The target is a co-chaperone DjlA N-terminal domain-containing protein, or possibly one domain of it, from a Patescibacteria bacterium.

Target sequence: MDNKPKSFYNSVIKLLTVFVDLAASDDEAKTKLNNQLQEKFFTNVFSEILSDTQLDQIKKDQIKNLFDQEGEKKIEIEEALETLKKIEEILGEEYLGEKLSKEYSNFVIEIIKTIDSVLEGERKEKFKKWLAQEFS

Starting minibinder sequence: SDDDDDDDIVLSSDDSFDELLPKIKRLVQRYSRALILNSLAGGPDDSGSWLGNFQRYFRRFLRRRRR

Here is the predicted structure of the unmutated complex.
Amino acid sequence: MDNKPKSFYNSVIKLLTVFVDLAASDDEAKTKLNNQLQEKFFTNVFSEILSDTQLDQIKKDQIKNLFDQEGEKKIEIEEALETLKKIEEILGEEYLGEKLSKEYSNFVIEIIKTIDSVLEGERKEKFKKWLAQEFS
Amino acid sequence: SDDDDDDDIVLSSDDSFDELLPKIKRLVQRYSRALILNSLAGGPDDSGSWLGNFQRYFRRFLRRRRR
């Protein structure tokens, strides 16, 4: 009860699980779909940042330079956090937070709409009721 | 009376989808810091955390537009 931000995150994870279970038939397909969702999320965020005409081009170039390393090697959590902190330092906490928050909102809403669009009849009503209860 | 974030986010089983979606969107915005931080930490999942995948996907994005 006291930890609403964490319980809200858990509710979003449950929502993603519902989506992945509906859209993918086996564990390999589920993993691939999860990766595709993550890619779409971050691609949308960075595309918006790099396309923002009000953002200083020097800052956009600094962000691009953070990713000049070659390869697609596995990235440890600590390295990824350090990179995000550098991006936050370049853009400012409020700007980056706003872009991530906006994309998270769009992402969650698009997932919900997609689930609703593929459900029929009684399951559609059950999903709507589940949403109201889970996100209370 | 300026507590906009607190007062209007009540979800009901009687809500339509058109009523639920704006409310959930506002909740995501309210808890955005927690969502970001928990997503970045990820689970112990071998497919990698969202943040671990983030750099890989962004490098692909940059290669397709320019260097």

All structures and outcomes were computed rather than measured, with each effect judged by comparing predicted interfaces.

## Candidate 1: L20S/L21S

In the binder's first helix, L20 lay against target K128, L131 and A132, and L21 against target I109, I112 and K113. Predicted affinity fell steeply on swapping both. No reliable complex emerged, probably because small, polar serines could not cover this largely nonpolar surface.

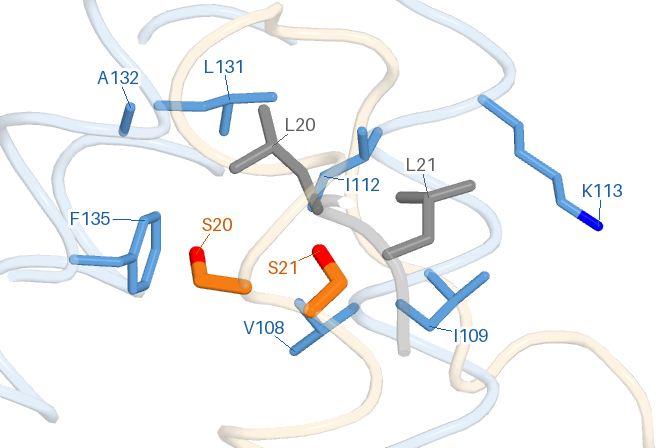
L20S/L21S laid onto the earlier pose near target I109, I112 and L131, with old side chains gray, new ones orange and target residues blue. The close-ups each come from a single predicted structure, whose polar contacts are dashed; the text follows the consensus of the predictions, so the two can differ.

## Candidate 2: F17E/R56M

Binder F17, in the first helix, touched target I112, D116, F127, K128 and L131; R56, in the second, touched target E72. The modelled interface deteriorated. E17 met only target D116, a like charge, and M56 found no stable partner. Lost aromatic packing and charge repulsion were plausible causes.

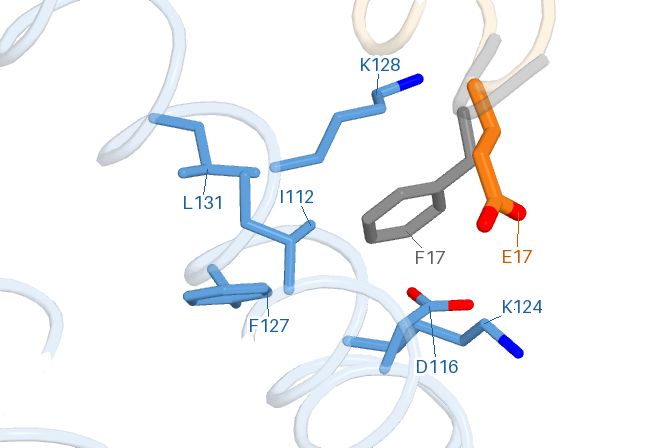
F17E beside target I112, D116 and L131.

## Candidate 3: D15E/F58I

The binder's loop residue D15 made a backbone hydrogen bond to target K128, while F58, in the second helix, contacted target F46, L50, I63 and F67. The swaps were predicted to be neutral. E15 kept the backbone bond, and I58 settled against target F42, F46 and F67, suggesting that an aliphatic side chain could also serve there.

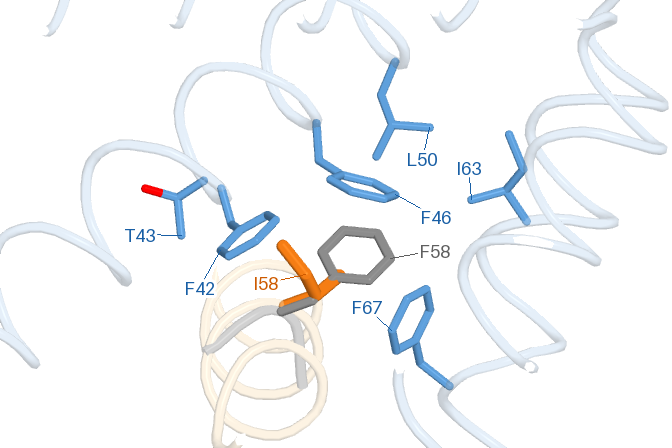
F58I among target F42, F46 and F67.

## Candidate 4: L20R/K25A

Binder L20 rested on target K128, L131 and A132, and K25 on target S105 and I109. This pair was predicted to be strongly deleterious, leaving the binder's placement uncertain. Arginine may have suited the nonpolar patch beside K128 poorly, while alanine lacked lysine's reach.

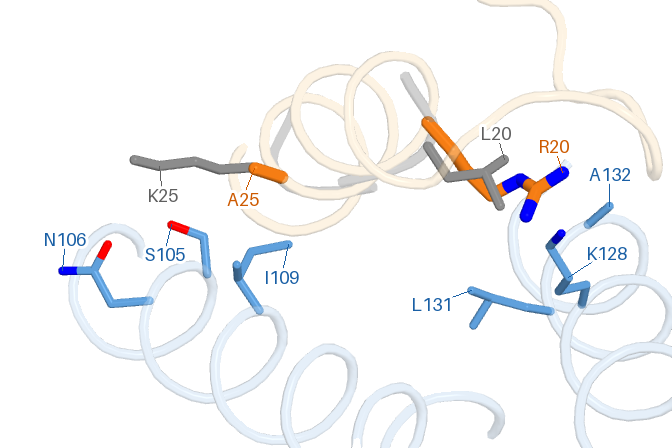
L20R/K25A near target I109, K128 and L131.

## Candidate 5: S13E/S39H/Y57V

Binder S13 hydrogen-bonded through its backbone to target K128, and S39 bonded to target Y104. Binder Y57 lay on target Q38 and E39 and bonded to the N35 backbone. Predicted affinity rose, making this the running best.

E13 added a hydrogen bond to target Q133, H39 kept the Y104 bond while packing against target Y9 and Y104, and V57 contacted target E39, F42 and T43. Any of these gains could have been responsible.

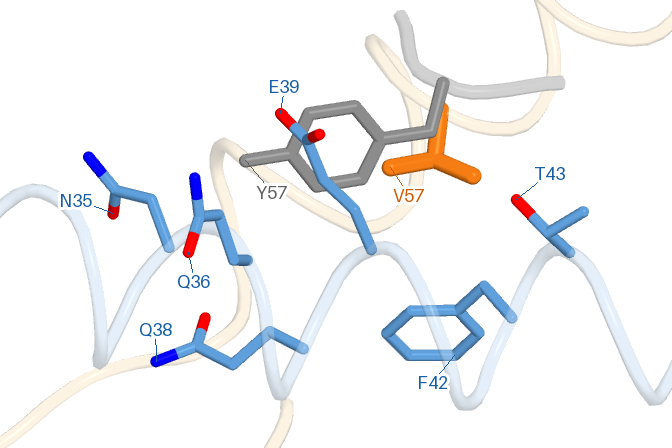
Y57V beside target E39, F42 and T43.

## Candidate 6: L20F/I36M/L62M

In the running best, L20 touched target K128 and A132, I36 touched target F41, L100 and Y104, and L62 touched target K64 and F67. The modelled interface deteriorated markedly. Both methionines retained those partners, while F20 met target L131 and A132, and binder I24 lost target L131. The ring may have crowded its neighbour, but the contacts hardly explained so large a drop.

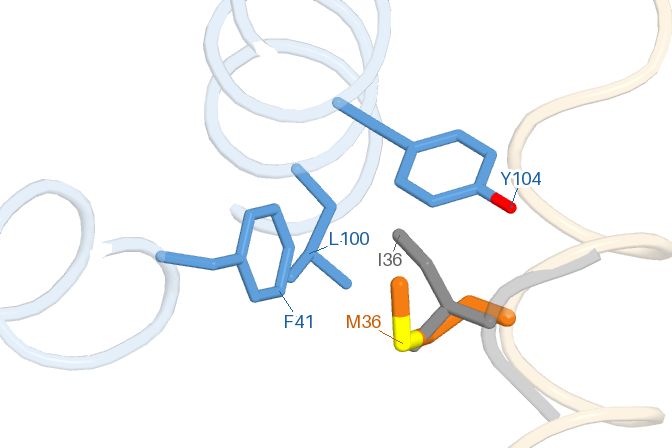
I36M against target F41, L100 and Y104.

## Candidate 7: L27F/Q55R

Binder L27 leaned on target F8; Q55 lay against target I75 and A80 and hydrogen-bonded to T83. Predicted affinity fell. Yet F27 additionally reached target F135, and R55 kept the T83 bond and gained a salt bridge to target E70. Losses elsewhere, including binder L35's contact with target Y9, may have offset these additions.

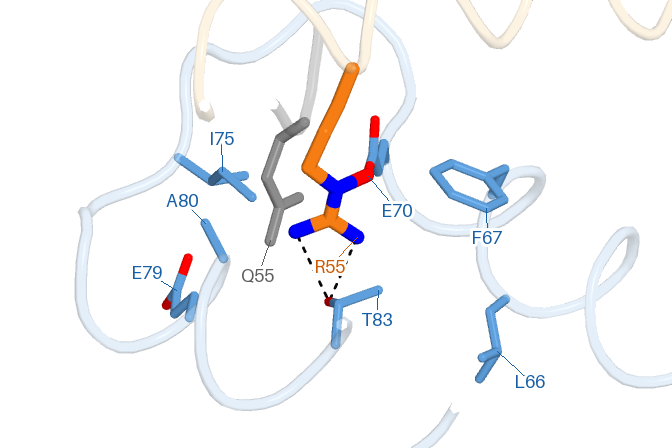
Q55R near target F67, E70 and T83.

## Candidate 8: F17D/D46N/F61Y

Binder F17 covered target I112, D116 and L131, loop residue D46 hydrogen-bonded to target Y9, and F61 contacted target T43, F46, S47 and L50. The combination was predicted to be highly deleterious and gave no dependable binding arrangement. Another acid in place of F17, close to target D116, was a likely contributor, though the other swaps could have shared the blame.

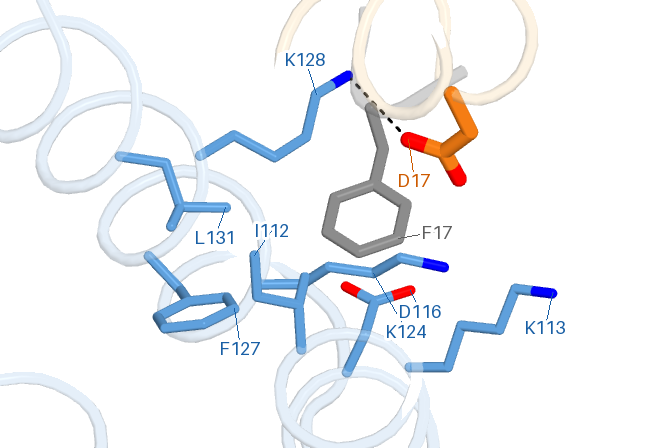
F17D near target I112, D116 and L131.

## Candidate 9: E13I/F54L

Binder E13 bonded to target K128 and Q133, and F54 nestled against target F42, F46 and L84. Predicted affinity held steady. I13 kept the backbone bond to K128 but only packed against Q133, and L54 preserved the ring's partners. Nonpolar bulk apparently mattered more than aromaticity at position 54.

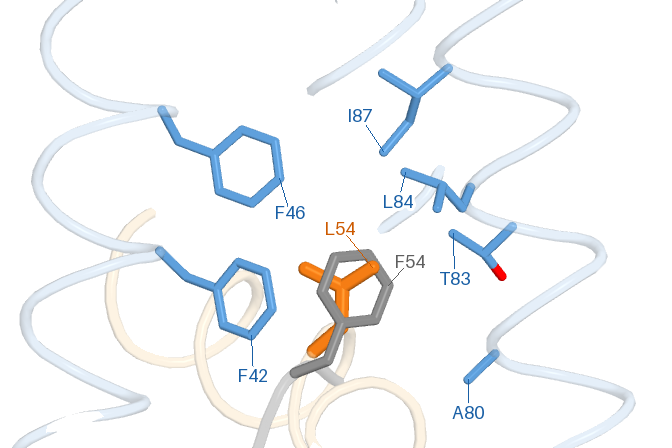
F54L among target F42, F46 and L84.

## Candidate 10: K25R/Q55F

Binder K25 lay along target S105 and I109 and hydrogen-bonded to N106; Q55 touched target I75 and A80 and bonded to T83. The modelled interface was essentially unchanged in quality. R25 bonded to target S105 and N106, and F55 packed against target F67, I75, A80 and T83, perhaps making up for the lost hydrogen bond.

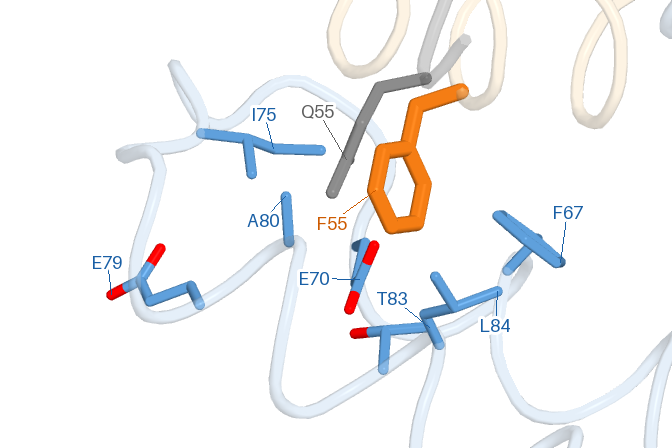
Q55F beside target F67, I75, A80 and T83.

## Candidate 11: D15A/V28A/F54H

Binder D15 held target K128 through its backbone, V28 sat among target F8, Y104, S105 and V108, and F54 contacted target F42, F46 and L84. Predicted affinity fell sharply, and the binder shifted position. A15 kept its bond, but A28 no longer reached V108 and H54 retained only F42. Thinner nonpolar packing on both helices was the likely cause.

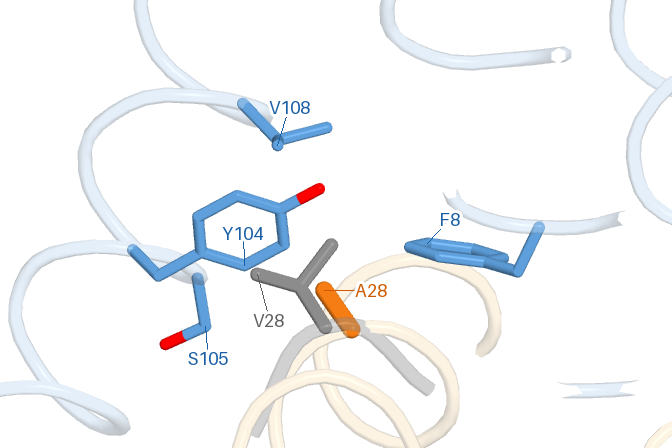
V28A amid target F8, Y104, S105 and V108.

## Candidate 12: D15N/F17A/L51F

These swaps replaced binder D15, backbone-bonded to target K128; F17, resting on target I112, D116 and L131; and L51, touching target I77 and A80. They were predicted to be severely deleterious, with no trustworthy docking. Alanine brought no charge to position 17, hinting that losing the ring was itself costly, although F51's bulk may also have interfered.

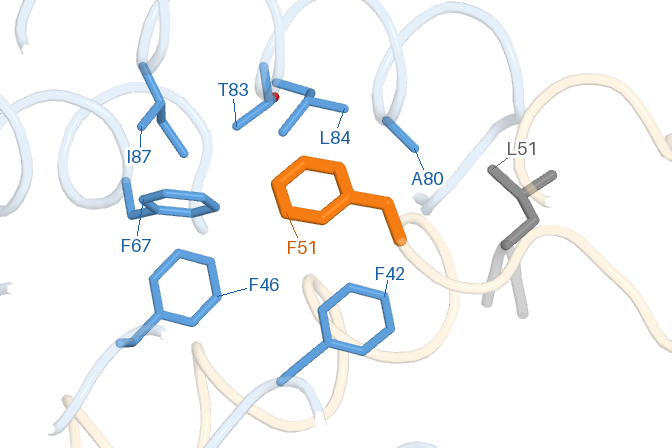
L51F laid onto the earlier pose, near target A80, T83 and L84.

## Candidate 13: L35I/L62F

Binder L35 lay among target F8, Y9 and Y104, and L62, at the end of the second helix, touched target K64 and F67. The modelled interface improved greatly, and both swaps joined the running best.

I35 kept the same aromatic neighbours, whereas F62 contacted target F46, L50, I63 and K64. A ring reaching this hydrophobic patch offered the more visible explanation, but a better fit of isoleucine could also have contributed.

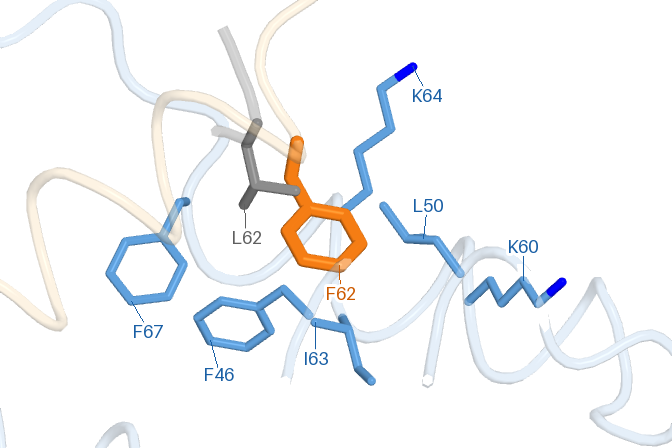
L62F against target F46, L50, I63 and K64.

## Candidate 14: I35V/N53D

Binder I35 contacted target F8, Y9 and Y104, while N53 hydrogen-bonded to target N35 and Q38 and lay against E39. Predicted affinity fell a long way. The smaller V35 kept its partners, but D53 merely grazed target N35, and binder R56 lost its salt bridge to target E39. Aspartate, lacking the amide's hydrogen-bond donor and bringing negative charge near E39, probably disrupted this network.

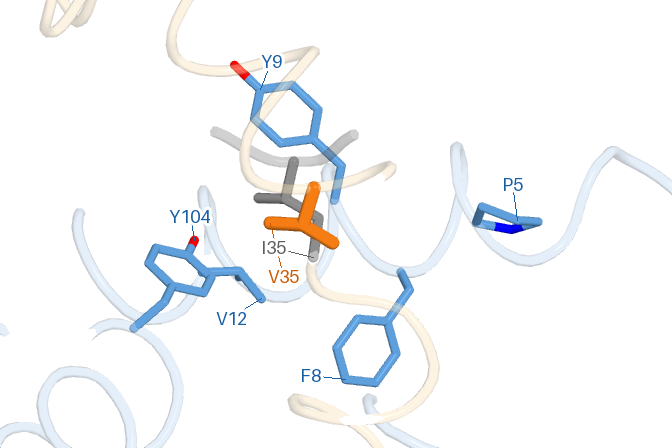
I35V among target F8, Y9 and Y104.

## Candidate 15: N38M/L51E

Binder N38 touched target Y9, and L51 touched target I77, A80 and L81. The pair was predicted to be beneficial and was carried into the running best. M38 extended across target P5, K6 and Y9, while E51 hydrogen-bonded to the backbone of target A80. Binder S47 and S49 also gained bonds to target Q38 and N35, respectively. Broader packing and new polar links may both have helped.

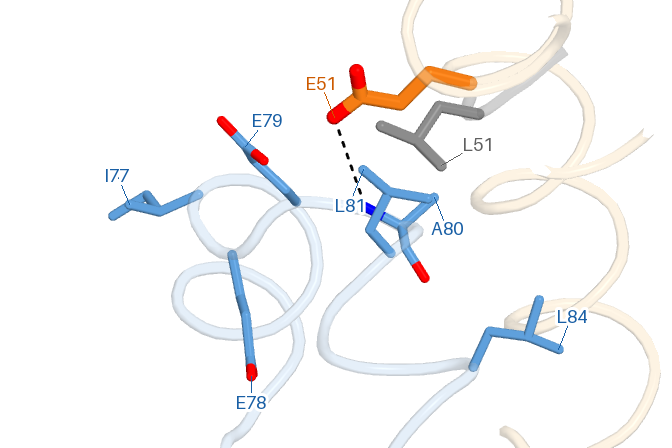
L51E near target I77, A80 and L81.

## Candidate 16: E13T/F54Y

Binder E13 bonded to target K128 and Q133, and F54 was surrounded by target F42, F46, A80, T83 and L84. The modelled interface deteriorated. T13 lost the Q133 bond, as I13 had in a neutral candidate. Y54 bonded to the A80 backbone but gave up F46, T83 and L84, suggesting, as histidine had, that polar groups fitted this pocket poorly.

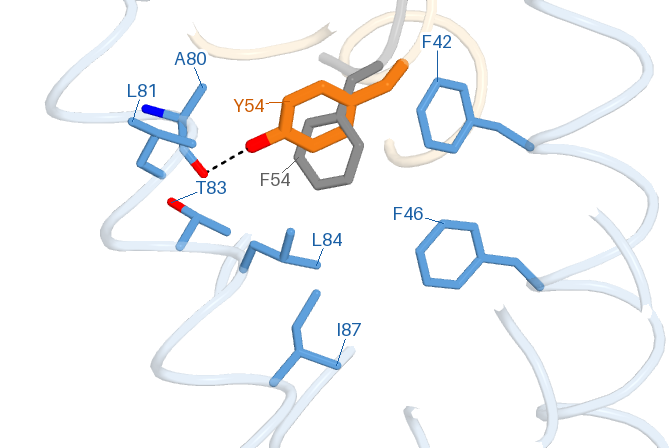
F54Y among target F42, F46, A80 and L84.

## Candidate 17: D46E/V57A

Binder D46 hydrogen-bonded to target Y9 and touched I13; V57 contacted target E39, F42, T43 and F46. Predicted affinity fell. E46 made no lasting contact, A57 kept only F42 and F46, and the bonds gained by binder S47 and S49 disappeared. Glutamate was perhaps too long for the loop's geometry, and alanine too short to replace valine.

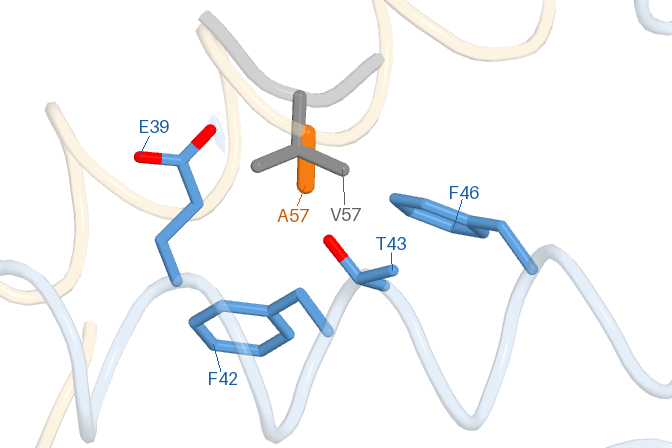
V57A beside target E39, F42, T43 and F46.

## Candidate 18: K25R/Q29R

Binder K25 touched target S105 and I109 and bonded to N106, while Q29 lay on target S101 and bonded to S105. The swaps were predicted to be neutral. R25 kept N106 and I109, and R29 exchanged its hydrogen bond for a salt bridge to target E98. Competition from water may have limited that bridge's value.

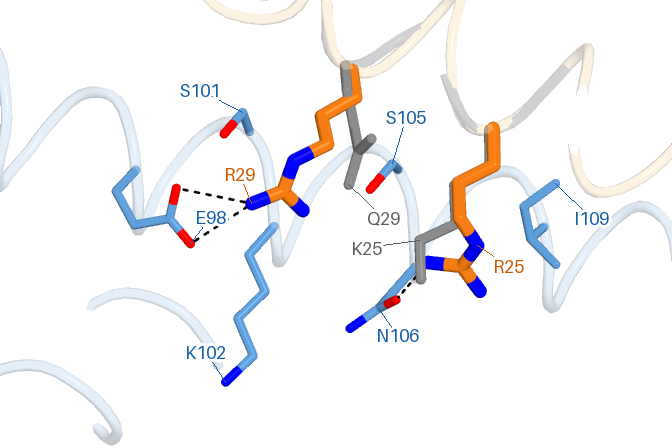
K25R/Q29R near target E98, S105, N106 and I109.

## What the target wants from a binder

The overall best was candidate 15, carrying S13E/L35I/N38M/S39H/L51E/Y57V/L62F. Its interface was confidently modelled, and its predicted affinity was far above that of the start.

Final sequence: SDDDDDDDIVLSEDDSFDELLPKIKRLVQRYSRAIILMHLAGGPDDSGSWEGNFQRVFRRFFRRRRR

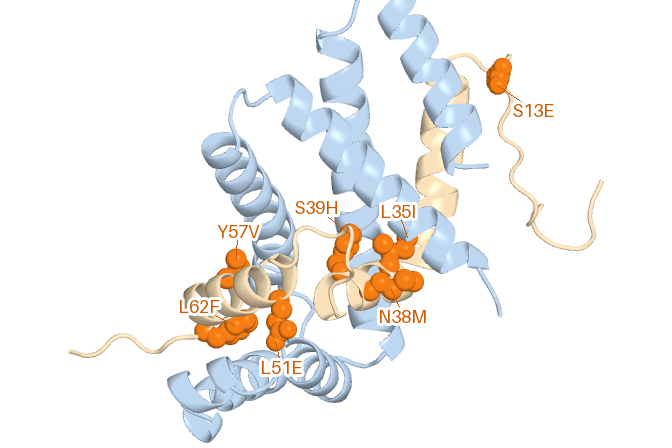
The final complex, with the target pale blue, the binder pale orange and side chains that differ from the start as orange spheres.

Because swaps always came in groups, preferences at single positions remained inferences. On the binder's first helix, the predictions favored F17, L20, L21 and I24 over the surface around target I112, L131 and A132, followed by V28, I35, M38 and H39 around target F8, Y9 and Y104. On the second, they favored nonpolar side chains facing target F42, F46, L50 and I63: phenylalanine or leucine at 54, valine at 57, phenylalanine or isoleucine at 58, and phenylalanine at 62.

Among polar contacts, the predictions favored binder D46 against target Y9, N53 against target N35 and Q38, and E51 at the backbone of target A80. Binder positions 13 and 15, which bonded through their backbones, appeared more tolerant, as did position 25 toward arginine.

The predictions disfavored replacing F17 or L20, placing acids near target D116 or E39, putting polar rings at binder position 54, and shrinking V28, I35 or V57. Candidates with an added salt bridge to target E70 or E98 brought no predicted gain.